Researcher: The target is a bacterial GDP-mannose pyrophosphatase: MSDPLAETMLSTETVFNGRLLHVNRDTVRLPNGHETGREYIVHPGAVLVIPVLDDGRLVFERQFRYPLGKSFIELPAGKIDPKEDPLVTGQRELLEETGYTAREWQAVTQLHPCIGYSNEVIHVYLARGLQAGDHRRDEDETLEVFTLSLEEAMQKVMKGEITDAKTVIALFWADKLLQA

The starting binder is a nanobody, numbered sequentially along its chain: QVQLQESGGGLVQAGGSLRLSCAASGRTLFLQIMGWFRKAPGKEREFVAAILWFNGKIYYADSVKGRFAFSRDNAKNTVYLQMNSLKPEDTAVYYCVADDWIRPGIDDPSNYAYWGQGTQVTVSS

Where does it sit?

Modeller: Mainly against the target's strand residues E104 to A107, with L126 and R128, helix residues L87 and L177, and loop residue D85 around them. All structures and binding changes here are computed, and none is confirmed by measurement.

Researcher: Take the nanobody as the baseline. What does F54→L/D100→V/W101→M do?

Modeller: F54 in CDR2 rests on target L87. In CDR3, D100's backbone hydrogen-bonds to target Q106, while W101 lies against target E104, W105, Q106, L126 and R128. Predicted binding is reduced, with no reliable pose. Losing the broad tryptophan ring may matter, but the three effects cannot be separated.

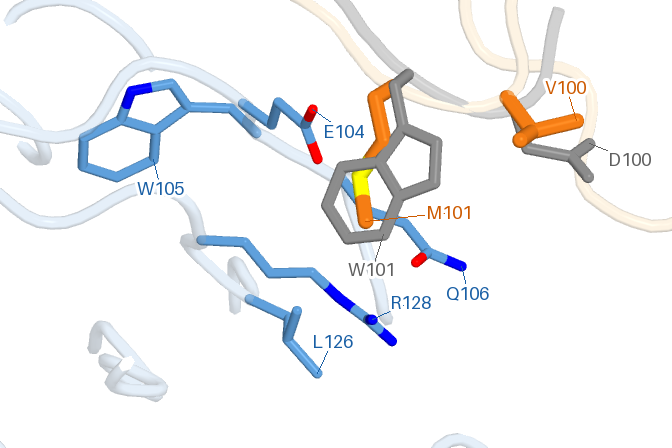
W101→M/D100→V near target E104, W105, Q106 and R128, with old side chains gray, new ones orange and target residues blue. Throughout, dashed lines are the polar contacts of just the one model drawn; the discussion ignores those that don't recur across predictions.

Researcher: And F30→T/D100→R/W101→K?

Modeller: Besides those CDR3 positions, this changes F30 in CDR1, which touches target Q106, W173 and L177. The candidate comes out behind in the prediction and cannot be placed confidently. Two aromatic rings go, and the new positive charges may suit target R128 poorly.

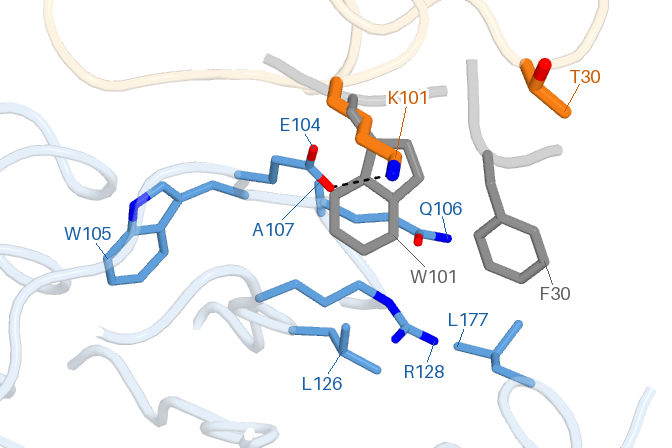
W101→K/F30→T with target E104, Q106, R128 and L177.

Researcher: What about F30→I/I102→Y, keeping position 30 hydrophobic?

Modeller: F30 sits by target W173 and L177, and I102 in CDR3 shares a backbone hydrogen bond with target W105. The pair is computed to be unfavorable. Its pose is uncertain, and either mutation could be responsible.

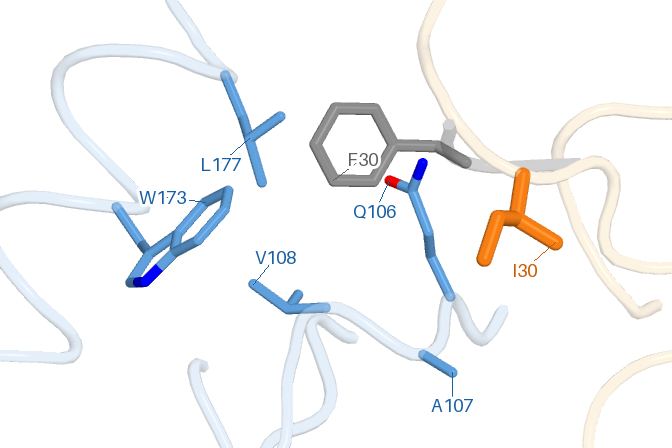
F30→I beside target Q106, W173 and L177.

Researcher: What does W101→L do alone?

Modeller: It replaces the ring spanning the target's strand and neighbouring L126 and R128. The modelled interaction gets weaker, and no dependable pose emerges. Leucine is hydrophobic, but probably too small to cover that surface.

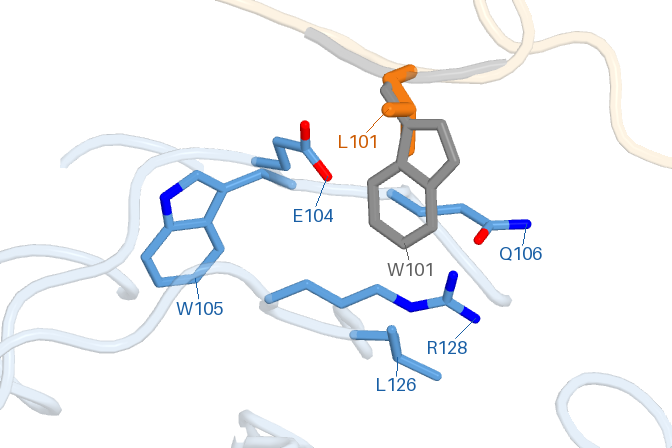
W101→L with target E104, W105, Q106, L126 and R128.

Researcher: And F30→T alone?

Modeller: That removes the ring touching target Q106, W173 and L177. It is predicted to destabilize the complex, leaving the placement uncertain. A short, polar side chain probably serves this largely nonpolar patch poorly.

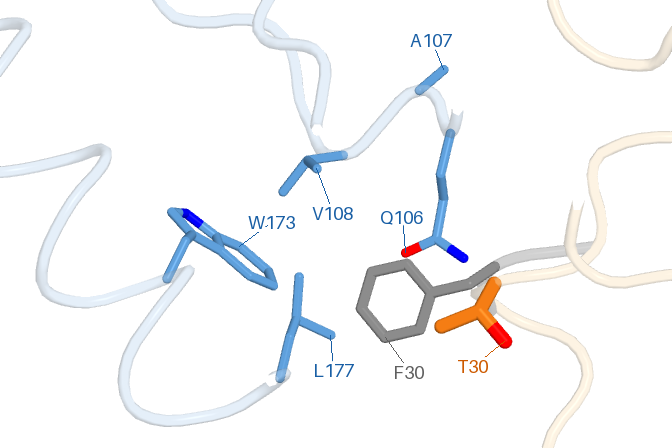
F30→T laid onto the baseline pose, near target Q106, W173 and L177.

Researcher: How does W101→V fare?

Modeller: Valine takes the tryptophan's place against target E104 to Q106. It falls behind in the prediction, without a trustworthy pose. Shorter even than leucine, it presumably leaves much of the patch uncovered.

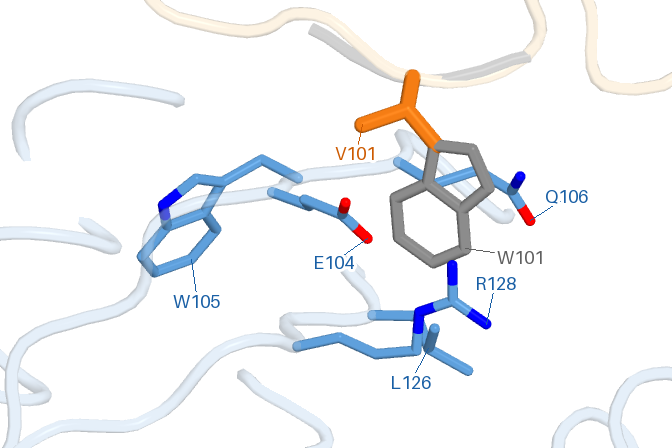
W101→V laid onto the baseline pose, near target E104, Q106 and R128.

Researcher: Suppose position 101 stays aromatic, in Q32→L/W101→F?

Modeller: Along with W101's strand contacts, this involves Q32 in CDR1, which touches target Q106 and A107 and hydrogen-bonds to A107's backbone. Predicted binding is reduced, and the pose is unresolved. Leucine's side chain cannot hydrogen-bond and phenylalanine offers a smaller ring, so both may contribute.

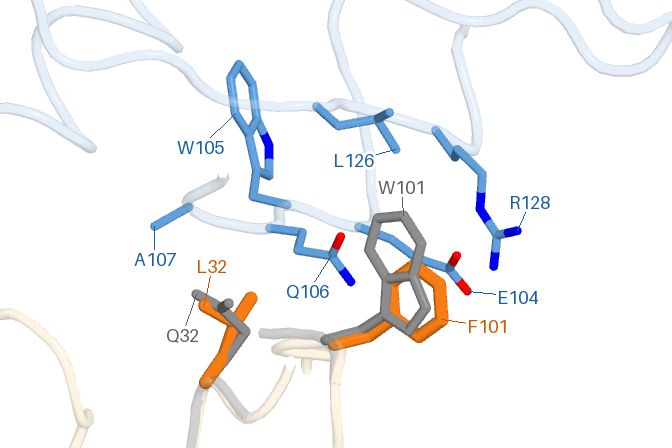
W101→F/Q32→L laid onto the baseline pose, near target Q106, A107 and R128.

Researcher: What about F54→Y/D100→E/I102→A?

Modeller: F54 touches target L87, while D100 and I102 bond through their backbones to target Q106 and W105. The combination is computed to be unfavorable. With no reliable pose, the contacts offer no explanation.

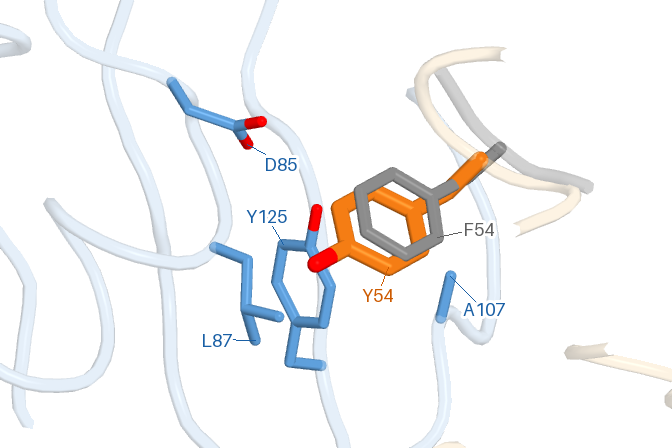
F54→Y laid onto the baseline pose, near target D85, L87 and A107.

Researcher: And R103→L?

Modeller: The binder's R103, in CDR3, leans on target E104 and forms a salt bridge with it, though it also lies near positively charged target R128. The modelled interaction weakens, and the placement becomes uncertain. The salt bridge is probably worth more than relief from that repulsion.

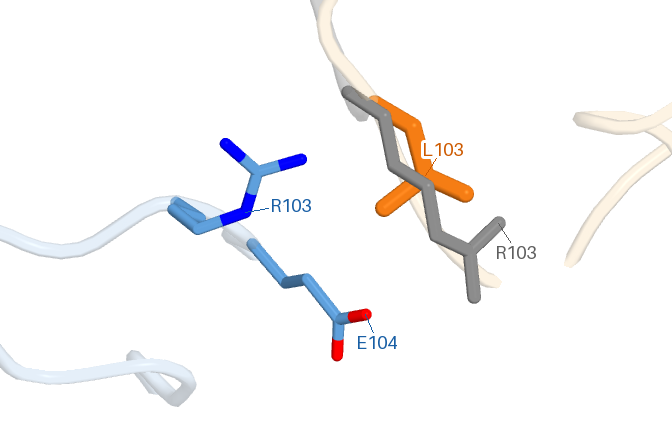
Binder R103→L laid onto the baseline pose, beside target R103 and E104.

Researcher: What happens with F30→M/W53→L?

Modeller: F30 touches target Q106, W173 and L177, whereas W53 in CDR2 has no lasting target contact. This candidate comes out ahead in the prediction and becomes the baseline. M30 meets target Q106, V108 and L177, and L53 still makes no stable contact. Flexible methionine may fit the patch better, but an indirect effect from position 53 is also possible.

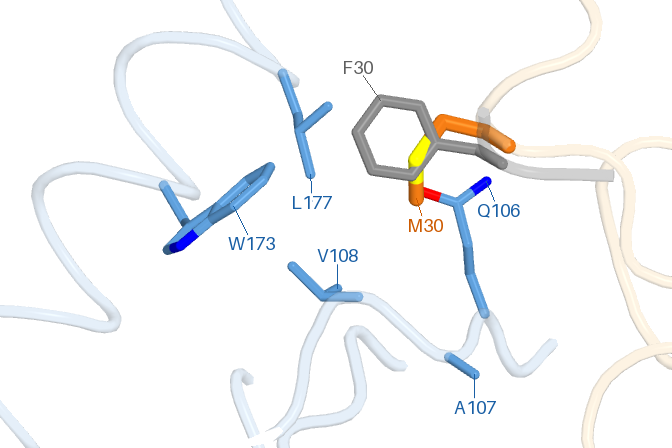
F30→M among target Q106, V108, W173 and L177.

Researcher: On that baseline, what does D100→Y do?

Modeller: D100's contact is its backbone hydrogen bond to target Q106. Predicted binding is improved, so Y100 is carried forward. The same bond remains and no new one appears, so the contacts do not explain the gain. Tyrosine might support the loop's shape better.

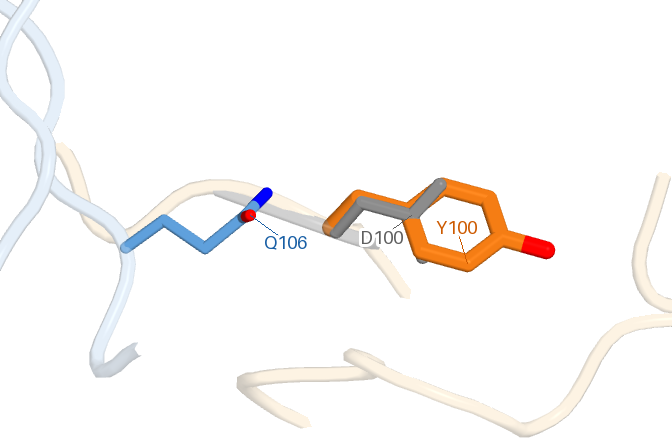
D100→Y beside target Q106.

Researcher: And Q32→F/W101→V?

Modeller: Q32 bonds to target A107's backbone, and W101 covers the neighbouring strand residues. The modelled interaction gets much weaker, with no credible pose. Valine was already unfavorable alone on the starting design, and losing glutamine's hydrogen bond may add to the cost.

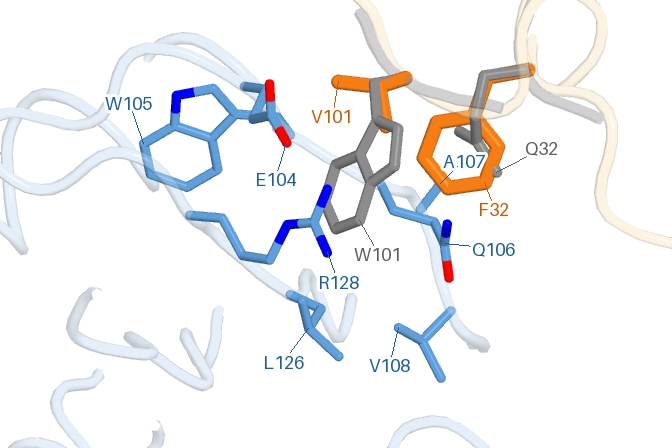
W101→V/Q32→F laid onto the baseline pose, near target Q106, A107 and R128.

Researcher: What about L52→R/P104→I/A113→D?

Modeller: L52 in CDR2 and A113 in CDR3 have no consistent target contacts, and P104 in CDR3 rests against target R103. The set is predicted to stabilize the complex and becomes the baseline. R52 touches target L87 and forms a salt bridge with target D85, as does the binder's unchanged K57. I104 still touches target R103 and adds a backbone hydrogen bond to it, plausibly because isoleucine has the backbone NH that proline lacks. D113 makes no lasting contact. Both the charge pairing and the backbone bond could help, but neither is isolated.

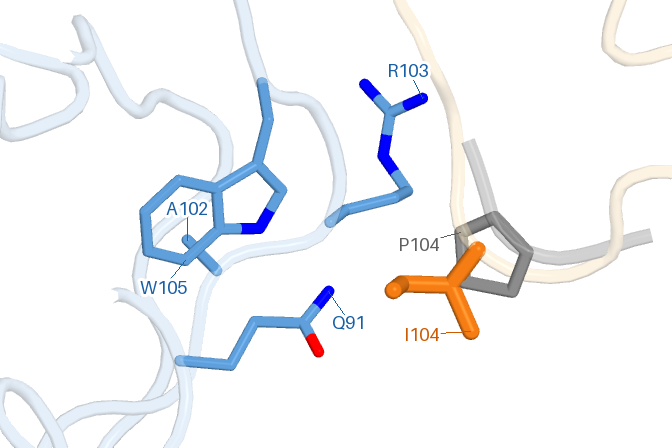
P104→I near target Q91, A102, R103 and W105.

Researcher: How does F54→A/N55→D fare?

Modeller: In this baseline, F54 lies against target A107 and V108, and N55, which began hydrogen-bonded to target D85, only grazes it. The pair is computed to be favorable and is kept. A54 just brushes target A107, and D55 puts a negative charge near target D85. Reduced packing and like charges do not explain a gain, though CDR2 may settle more easily without the bulky ring.

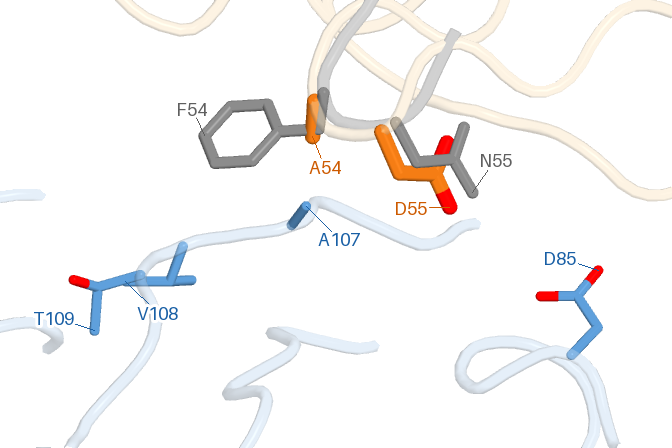
F54→A/N55→D near target D85, A107 and V108.

Researcher: What does W101→F do by itself?

Modeller: W101 still touches target E104, W105, Q106, L126 and R128. Predicted binding is reduced. F101 keeps all but L126. Meanwhile, binder M30 regains a contact with target Q106, and binder R103 loses a close like-charge encounter with target R103, but these apparently do not compensate. Tryptophan's larger ring seems to matter, beyond simply being aromatic.

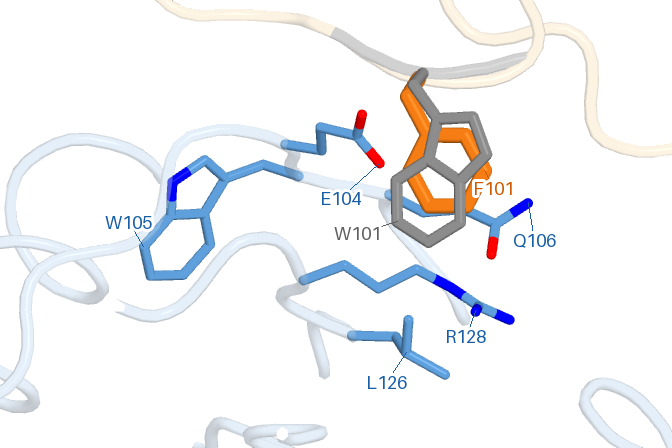
W101→F with target E104, W105, Q106, L126 and R128.

Researcher: And R52→S/R103→G?

Modeller: R52 pairs with target D85 and touches target L87. Binder R103 lies against target R103 and E104, forming a salt bridge with the latter. The candidate comes out far behind in the prediction and cannot be positioned reliably. Removing two salt bridges is the likely cause, and glycine may also loosen CDR3.

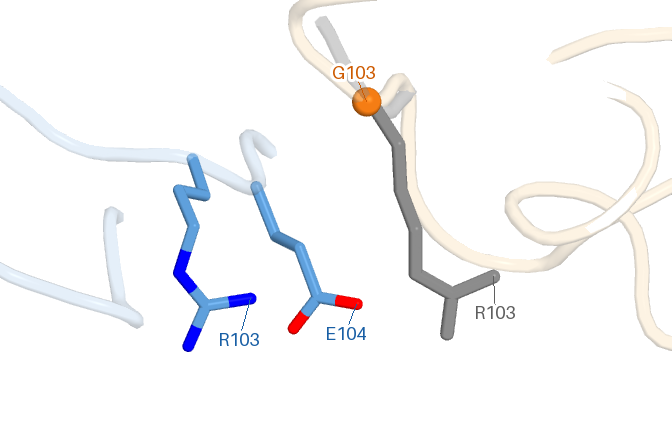
Binder R103→G beside target R103 and E104.

Researcher: What about M30→F/L53→S/I102→L?

Modeller: In this baseline M30 touches only target L177, L53 has no regular contact, and I102 bonds to target W105's backbone. The modelled interaction gets weaker. F30 reaches target V108, W173 and L177, S53 remains without stable contacts, and L102 keeps the backbone bond. However, R52 loses target L87, and I104 loses both its packing and its bond with target R103. The binder may shift at the expense of those contacts, though no single mutation can be blamed.

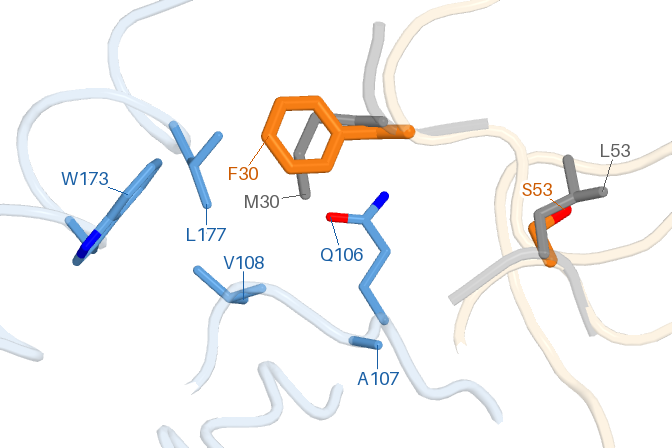
M30→F/L53→S with target V108, W173 and L177.

Researcher: Which design is best overall?

Modeller: The one carrying F30→M/L52→R/W53→L/F54→A/N55→D/D100→Y/P104→I/A113→D. It comes out far ahead of the start in the prediction, with a confidently modelled interface: QVQLQESGGGLVQAGGSLRLSCAASGRTLMLQIMGWFRKAPGKEREFVAAIRLADGKIYYADSVKGRFAFSRDNAKNTVYLQMNSLKPEDTAVYYCVADYWIRIGIDDPSNYDYWGQGTQVTVSS

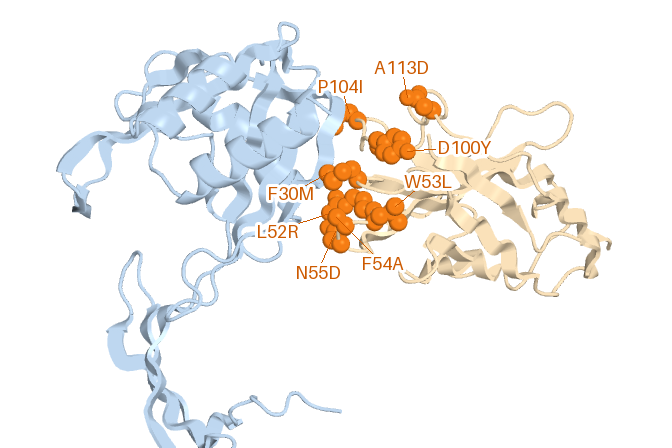
The whole final complex, with the target pale blue, the binder pale orange and side chains that differ from the start as orange spheres.

Researcher: So what does this target want from a binder?

Modeller: The predictions favor a CDR3 running along the target's strand, with binder positions 100, 102 and 104 making backbone hydrogen bonds to target Q106, W105 and R103. They prefer tyrosine to aspartate at 100, and the best design has isoleucine at 102 and 104. Tryptophan at 101 supplies broad packing, and arginine at 103 pairs with target E104.

Around that core, they favor a long hydrophobic side chain at 30, such as methionine, against target L177, and positive residues at 52 and 57 facing target D85. Glutamine at 32 keeps its bond to target A107, while position 54 need not be large. The preferences at 32, 52, 54, 102 and 104, and for methionine itself, rest on combined mutations and are less certain.

The predictions argue against shrinking W101, putting a small polar residue at 30, or giving up the salt bridge from binder R103.